The target was a putative dual specificity phosphatase from Sulfolobales Beppu filamentous virus 3, possibly a single domain of that protein. The binder was a helical miniprotein of 63 residues.

Target sequence: MIVRRVDDIVWQSDYEYAIKHGNEYDYVISVAKECKHPRASLWIPQDDNVYIPADRYVTVYNFIKQHDNGKSKFLIHCCAGMSRSVAYSIAYLVLRYGITVSEAKRRMGINYMLHPDIEKSLVM

Starting binder sequence: MMSEEEEYKELMEKQKELAEEIAKRYGESSPFMIQLIYALLKPMTIEEKIKELKEIIEKLKKN

A model of the two together, with the target as the first chain:
């Protein structure tokens, strides 16, 4: 079971955590085609191990920005919690705080390379 | 109220200013930052784009 704090209002996880703890969040954002939370507030049926278009990263960022009321809590999850939801969380941090991908990874405690095609979507 | 020509000029100026700030701060990550920002701006009117760009540029200059 994987869960990471992204910032003060956003967490990132695998599907197991989302199923067990998703009700503790105001909004659950599912970013996996094969792992949709029953209470998903937003579902992006993202295939694993493929390049992620910038429009999809922005969709998640805009959803969070739109629903942040000063106390809202958000959970971004995929299936394994190792790649897709990590990438969406990185893009959110980059957009929200104007930081680099490397700094976003550092904040999340990500010390490994994501899938090559997903890593490419975070560079170009 | 700005004319369409004046809005377009200001948009181009802000896009140039953004590109300069991104190049200073992101190096090899610059294409990703540009791509994200343009995806963010895509559904906006010219006036909305100008406002958002000003906010982004200000944020980048503080970092």
């Amino acid at each position: 079971m994987i869960v990471r704090r992204v910032d003060d209002i956003v967490w990132q996880s695998d599907y197991e955590y989302a199923i067990k703890h998703g009700n503790e969040y105001d909004y659950v954002i599912s970013v996996a085609k094969e792992c949709k939370h029953p209470r998903a507030s937003l579902w992006i049926p993202q295939d694993d191990n493929v390049y992620i278009p910038a429009d999809r990263y922005v969709t998640v960022y805009n959803f969070i920005k739109q629903h942040d009321n000063g106390k809202s809590k958000f959970l971004i999850h995929c299936c394994a919690g190792m790649s897709r939801s990590v990438a969406y969380s990185i893009a959110y941090l980059v957009l929200r705080y104007g930081i680099t991908v490397s700094e976003a990874k550092r904040r999340m405690g990500i010390n490994y390379m994501l899938h090559p095609d997903i890593e490419k979507s975070l560079v170009m | 109220m700005m004319s369409e020509e004046e809005e377009y000029k200001e948009l181009m100026e802000k896009q140039k200013e953004l590109a300069e700030e991104i190049a200073k701060r992101y190096g090899e990550s610059s294409p990703f930052m540009i791509q994200l920002i343009y995806a963010l701006l895509k559904p906006m009117t010219i006036e909305e784009k100008i406002k958002e760009l000003k906010e982004i540029i200000e944020k980048l200059k503080k970092n």

The site was a largely nonpolar helical surface including target Ala54, Tyr57, Val58, Tyr61, Ala91, Val94 and Leu95, bordered by a loop of Gly98, Ile99 and Thr100 and by the end of the chain at Met124. The binder laid its second helix across this surface. All structures and changes in binding described here were computed, not measured. Each mutant was made from the template, the best design up to that point.

## Mutant 1

Changing glutamate 5 to aspartate, glutamate 28 to serine and phenylalanine 32 to alanine produced looser predicted binding than the template. Binder Phe32 had nestled among target Tyr57, Ala91, Val94, Val101 and Leu122, whereas the other two residues made little contact. The mutant could not be placed reliably, plausibly because a methyl group left that pocket empty.

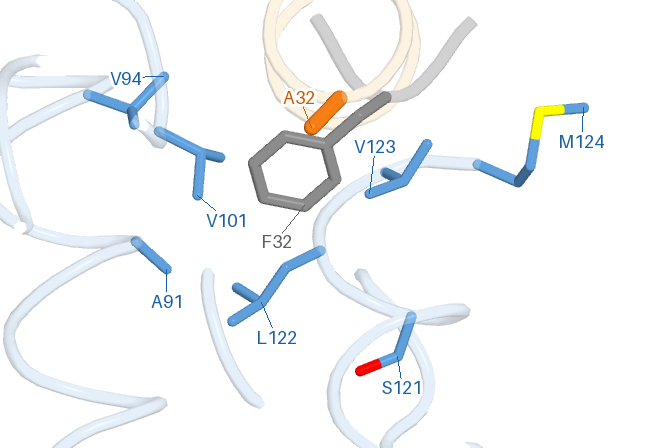
Phenylalanine 32 to alanine near target Val94, Val101 and Leu122, with the old side chain gray, the new one orange and target residues blue. Each close-up shows one of several predicted models, with close polar atoms joined by dashes; some don't hold up in repeat predictions, and the text doesn't count them.

## Mutant 2

The variant with proline 31 to histidine, leucine 40 to valine and glutamate 52 to proline was predicted to bind less tightly. Binder Leu40 had rested on target Val58 and Tyr61; the others were peripheral. No dependable pose emerged. Valine may have been too short, or proline may have disrupted the third helix.

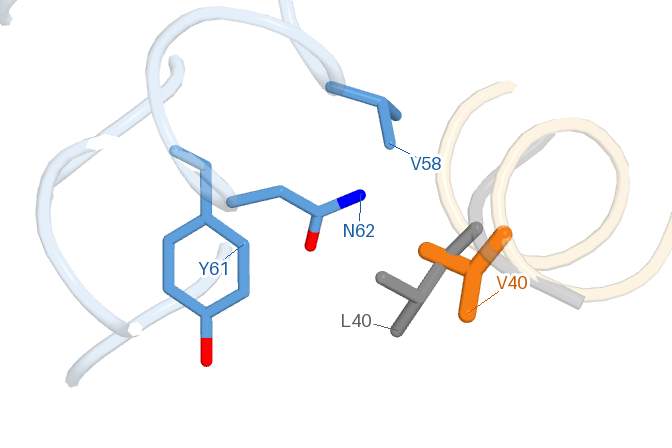
Leucine 40 to valine beside target Val58, Tyr61 and Asn62.

## Mutant 3

With phenylalanine 32 to tyrosine, glutamine 35 to lysine and lysine 42 to leucine, predicted binding fell steeply. Binder Gln35 had hydrogen-bonded to target Tyr51 and the Met124 backbone, and binder Lys42 had paired with target Asp55. The new arrangement was uncertain, but leucine cannot form that salt bridge, and tyrosine would bring a hydroxyl into a nonpolar pocket.

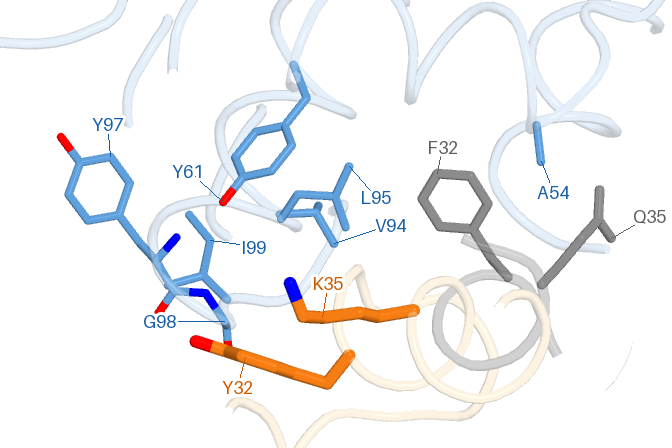
Phenylalanine 32 to tyrosine and glutamine 35 to lysine, overlaid on the template pose, with target Ala54, Val94 and Leu95.

## Mutant 4

Proline 31 to methionine with leucine 60 to serine was a long step backward in predicted binding. Binder Pro31 had only grazed target Val123 and Met124, and binder Leu60 target Gly98. Such light contacts did not explain the loss, and the mutant's pose was unresolved. The binder's own fold may have suffered.

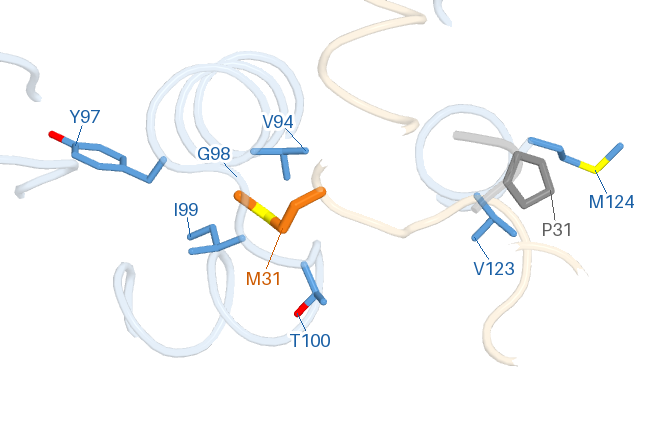
Proline 31 to methionine, overlaid on the template pose, near target Val123 and Met124.

## Mutant 5

Alanine 39 to methionine and leucine 60 to phenylalanine together gave weaker modelled binding. Binder Ala39 had sat against target Ala54 and Val58, where a longer side chain might not fit. With no trustworthy pose, the larger residue at 60 remained an equally open explanation.

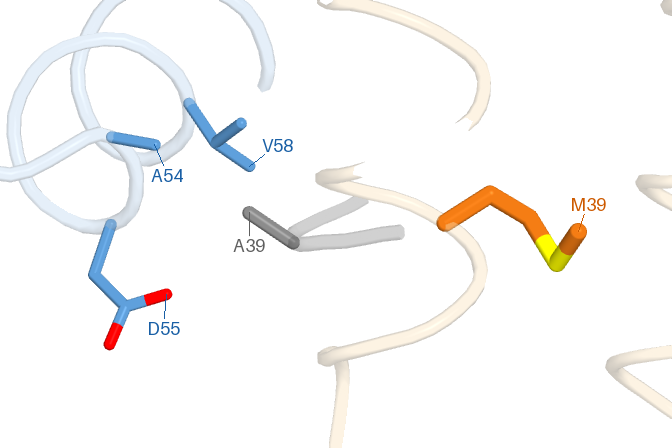
Alanine 39 to methionine, overlaid on the template pose, with target Ala54, Asp55 and Val58.

## Mutant 6

The binder carrying phenylalanine 32 to tyrosine and glutamate 52 to aspartate was expected to bind far less tightly, and its placement was uncertain. Binder Glu52 had only brushed target Lys65, and aspartate kept its charge. Suspicion therefore fell on the tyrosine hydroxyl, as in mutant 3, though neither mutant isolated it.

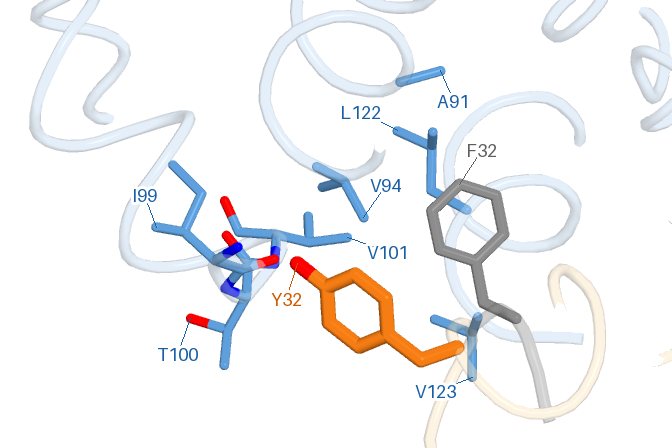
Phenylalanine 32 to tyrosine, overlaid on the template pose, among target Ala91, Val94, Val101 and Leu122.

## Mutant 7

Predicted binding went down with arginine 25 to glycine and phenylalanine 32 to histidine. Binder Arg25 had scarcely reached target Thr100, but glycine can loosen a helix. Histidine kept a ring at 32, though a smaller, more polar one, probably ill suited to the pocket. The model found no convincing pose.

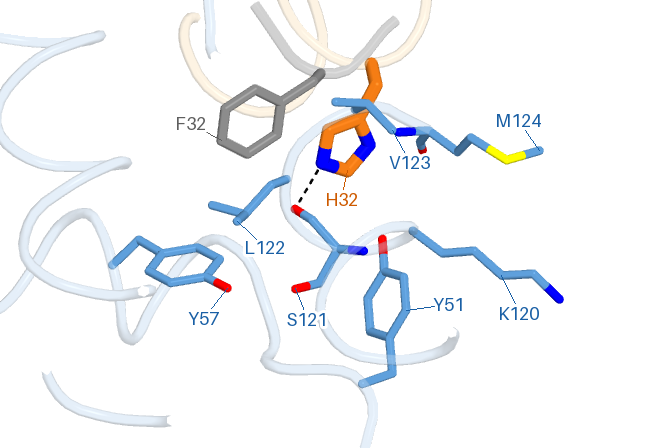
Phenylalanine 32 to histidine near target Tyr57, Ser121 and Leu122.

## Mutant 8

In predicted binding, phenylalanine 32 to asparagine with glutamate 52 to lysine was a major setback. No firm pose was obtained. A small amide could hardly have replaced the ring's nonpolar packing, and the new lysine may have been repelled by target Lys65.

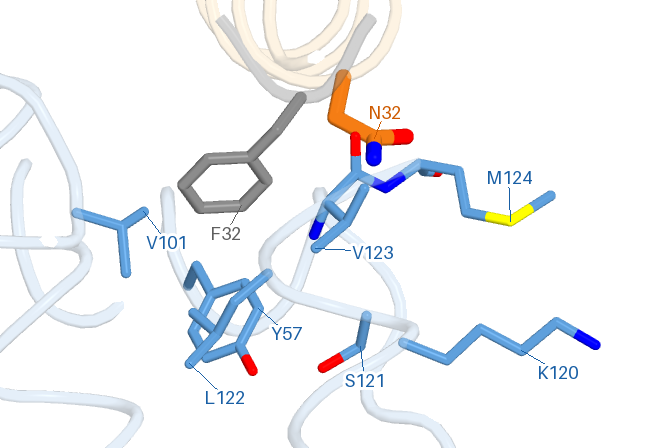
Phenylalanine 32 to asparagine, overlaid on the template pose, near target Tyr57, Val101 and Leu122.

## Mutant 9

Changing glutamine 35 to glutamate and leucine 36 to glutamate produced much looser computed binding, with no reliable pose. Binder Leu36 had packed against target Ala54, Tyr57, Val94 and Leu95, a costly place to bury a charge. Glutamate at 35 also could not donate hydrogen bonds as the amide could.

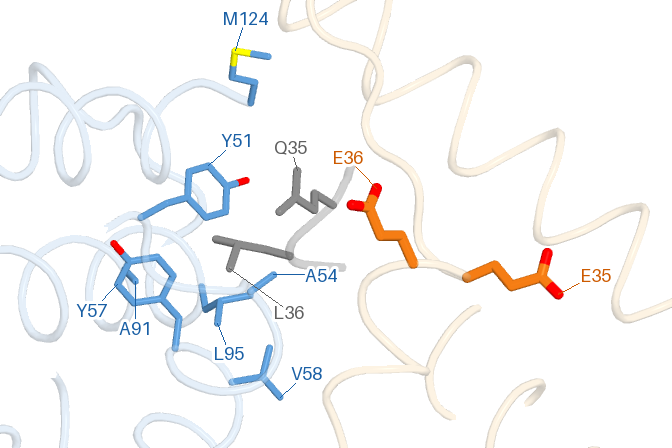
Leucine 36 to glutamate and glutamine 35 to glutamate, overlaid on the template pose, with target Tyr51, Tyr57 and Leu95.

## Mutant 10

The variant with glutamate 4 to leucine, lysine 42 to alanine and asparagine 63 to glutamine was predicted to bind much more weakly. Binder Glu4 lay off the interface, and binder Asn63 only skimmed target Tyr97. The obvious casualty was the salt bridge from binder Lys42 to target Asp55, but with several substitutions and an unsettled pose, the cause stayed open.

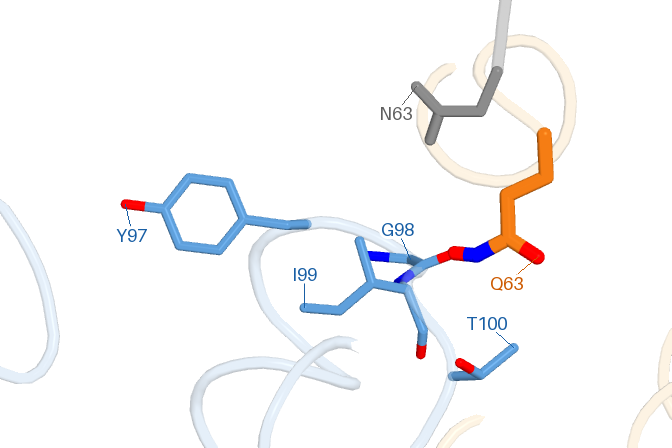
Asparagine 63 to glutamine beside target Tyr97, Gly98 and Ile99.

## Mutant 11

With tyrosine 26 to methionine, predicted binding stayed about level. Binder Tyr26 had covered the target loop from Gly98 to Thr100 and hydrogen-bonded to the Gly98 backbone; methionine made only glancing contact. Binder Lys59 lost its hydrogen bond to the target Arg96 backbone, while binder Met33 and Gln35 gained packing on target Gly98 and Met124, respectively, perhaps in compensation. The starting design remained the template.

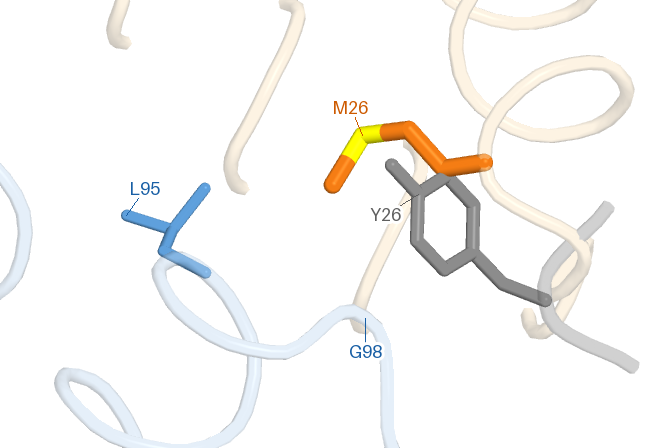
Tyrosine 26 to methionine near target Leu95 and Gly98, with the old binder overlaid on the new pose.

## Mutant 12

Glutamine 35 to methionine, alanine 39 to glutamine and leucine 40 to tyrosine made a large step backward in modelled binding. The pose was indeterminate. Methionine lacked the hydrogen-bonding amide of binder Gln35, and the two bulkier residues may have crowded target Ala54, Val58 and Tyr61.

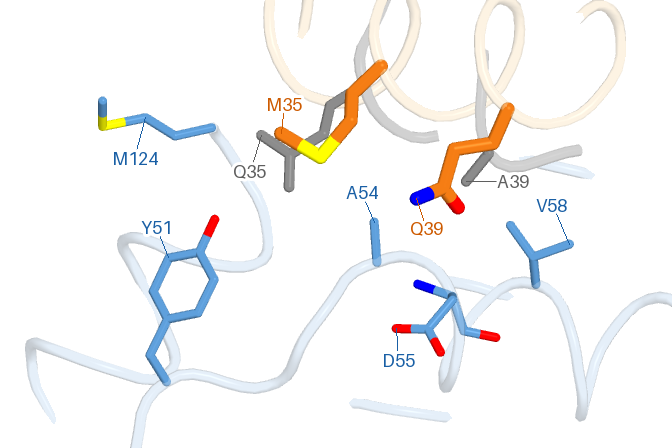
Glutamine 35 to methionine and alanine 39 to glutamine near target Tyr51, Ala54 and Val58.

## Mutant 13

Glutamine 35 to tyrosine with leucine 36 to methionine gave far looser predicted binding and no credible placement. Both residues stayed uncharged, so shape may have mattered: tyrosine was bulky for the space beside target Ala54, and methionine lacked the branch that leucine had set against the nonpolar surface.

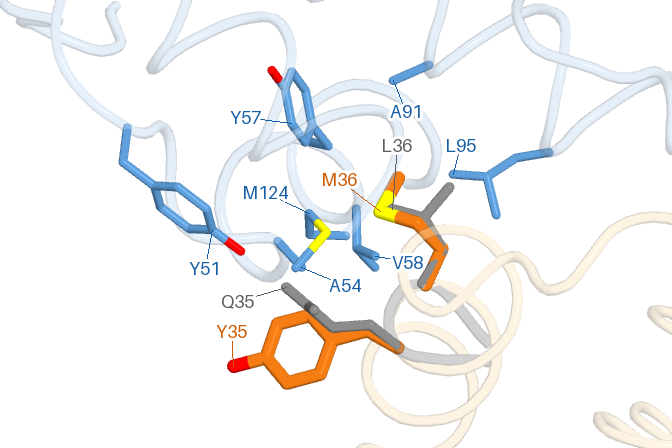
Leucine 36 to methionine and glutamine 35 to tyrosine with target Tyr51, Ala54, Tyr57 and Leu95.

## Mutant 14

The binder with isoleucine 22 to leucine, serine 29 to isoleucine and isoleucine 34 to leucine was predicted to bind more tightly, and became the template. None of these positions made lasting target contact before or after, suggesting an indirect effect on the binder's shape. Binder Gln35, Lys59 and Leu60 gained packing on target Met124, Arg96 and Gly98, respectively. Binder Tyr26 left target Gly98, and the salt bridge from binder Lys42 disappeared, so that pairing was apparently dispensable.

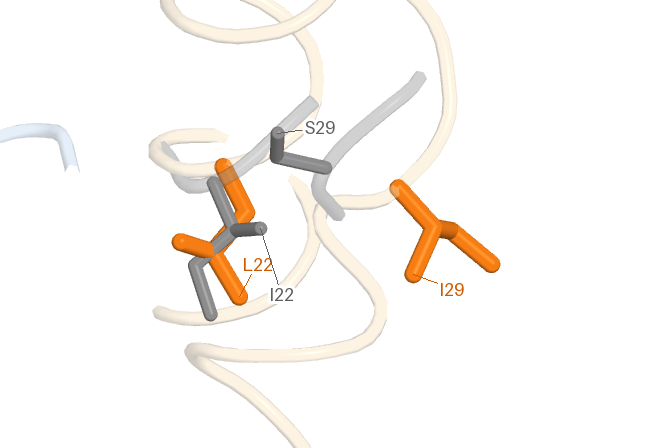
Serine 29 to isoleucine and isoleucine 22 to leucine, with the old binder overlaid on the new pose and no target residue close enough to show.

## Mutant 15

Predicted binding went up with tyrosine 26 to histidine, and the substitution was carried forward. The tyrosine had packed on target Thr100, whereas histidine made no persistent contact. Binder Met33, however, now reached target Ile99. The smaller ring may have let its neighbour settle against the loop, although the contacts gave only a partial explanation.

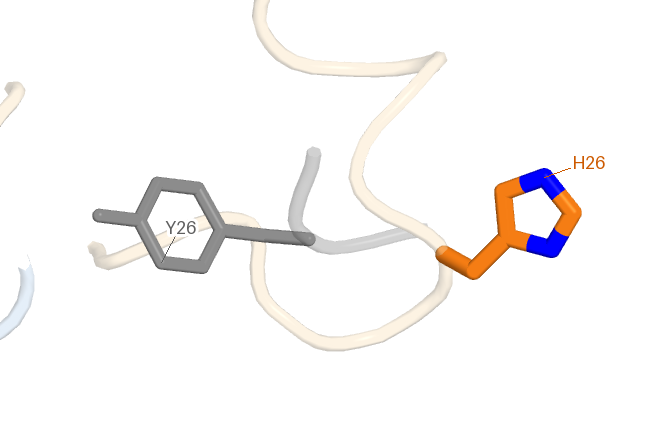
Tyrosine 26 to histidine, with the old binder overlaid on the new pose and no target residue near enough to draw.

## Mutant 16

Leucine 36 to arginine with glutamate 55 to aspartate was a severe setback in computed binding, leaving no dependable pose. As in mutant 9, a charge replaced the leucine that packed on target Tyr57, Val94 and Leu95. Shortening binder Glu55 may also have broken the salt bridge it made with target Lys65 in this template.

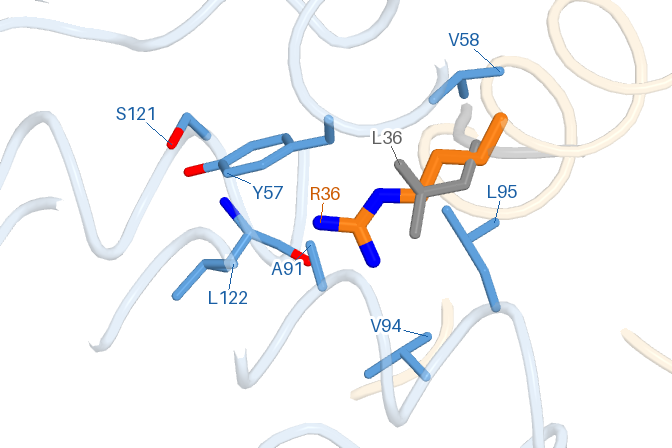
Leucine 36 to arginine among target Tyr57, Ala91, Val94 and Leu95.

## Mutant 17

Changing glutamine 15 to alanine and methionine 33 to glutamine produced much tighter predicted binding and a new template. Binder position 15 stayed off the interface. Binder Met33 had packed on target Val94, Gly98 and Ile99; glutamine kept the Val94 contact and hydrogen-bonded to the backbone of the other two. An amide suits exposed loop backbone and probably contributed, though it was not tested alone.

Binder Leu22 also gained packing on target Ile99 and Thr100, and binder His26 on Thr100. Meanwhile binder Phe32 lost its packing and backbone hydrogen bond with target Val123, and binder Leu36 left target Ala54.

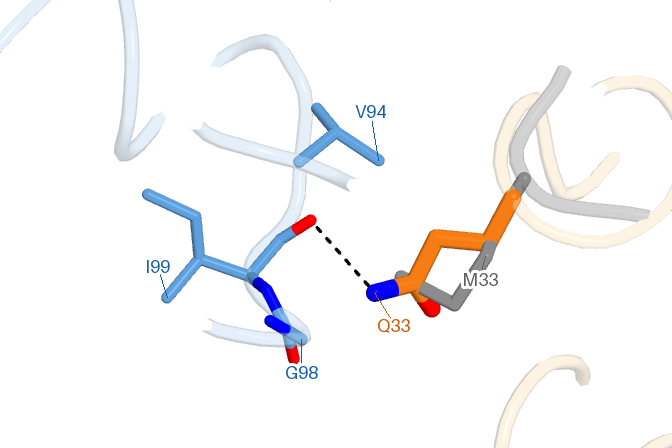
Methionine 33 to glutamine beside target Val94, Gly98 and Ile99.

## Mutant 18

The variant with phenylalanine 32 to methionine, glutamate 55 to valine and asparagine 63 to valine was expected to bind far less tightly. Methionine still occupied the pocket and touched target Ser121, but missed target Ala91 and Val94. Binder Val55 lost the salt bridge to target Lys65, and binder Val63 traded hydrogen bonds with the target Tyr97 and Gly98 backbone for packing on Gly98 and Ile99. Binder Leu22 also left the loop. Any of these changes could have contributed.

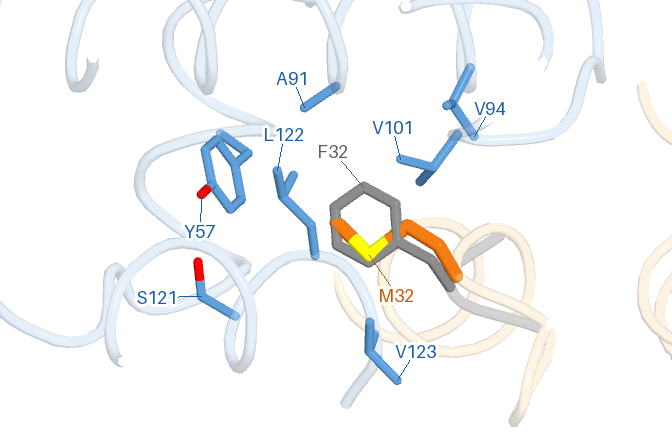
Phenylalanine 32 to methionine among target Tyr57, Ala91, Val94, Val101 and Leu122.

## What the target wanted

The best design was mutant 17, which also carried the substitutions of mutants 14 and 15. It had a confidently modelled interface and was predicted to bind far more tightly than the starting design.

Final binder sequence: MMSEEEEYKELMEKAKELAEELAKRHGEISPFQLQLIYALLKPMTIEEKIKELKEIIEKLKKN

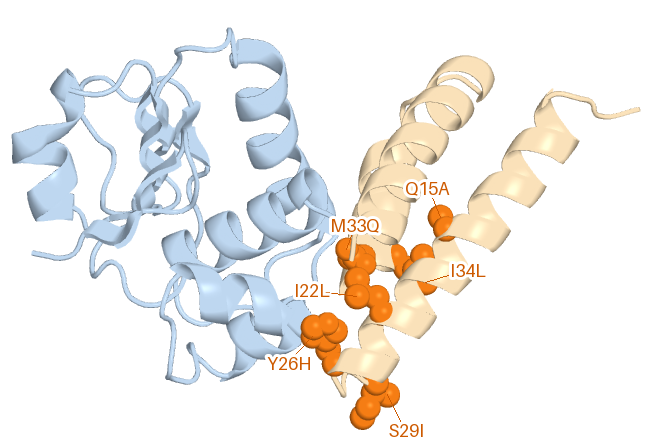
The final complex, with the target pale blue, the binder pale orange and side chains that differ from the start as orange spheres.

The predictions favored a nonpolar core on the binder's second helix: phenylalanine at 32 in the pocket of target Tyr57, Ala91, Val94, Val101 and Leu122, leucine at 36 beside it, a small alanine at 39 against target Ala54, and leucine at 40 on target Val58 and Tyr61. Binder Gln35 was retained against target Met124.

Around that core they favored partners for the target's backbone. Binder Gln33, Lys59 and Asn63 hydrogen-bonded along target Leu95 to Ile99, and binder Glu28 to target Val101 and Ser102. Binder Leu22 and His26 covered target Thr100, while binder Glu52 and Glu55 paired with target Lys65.

The models argued against replacing binder Phe32, placing a charge at 36, enlarging 39, or exchanging the amides and acids at the rim for nonpolar groups. Each of these was tried only alongside other substitutions, so the cautions were inferences rather than isolated effects.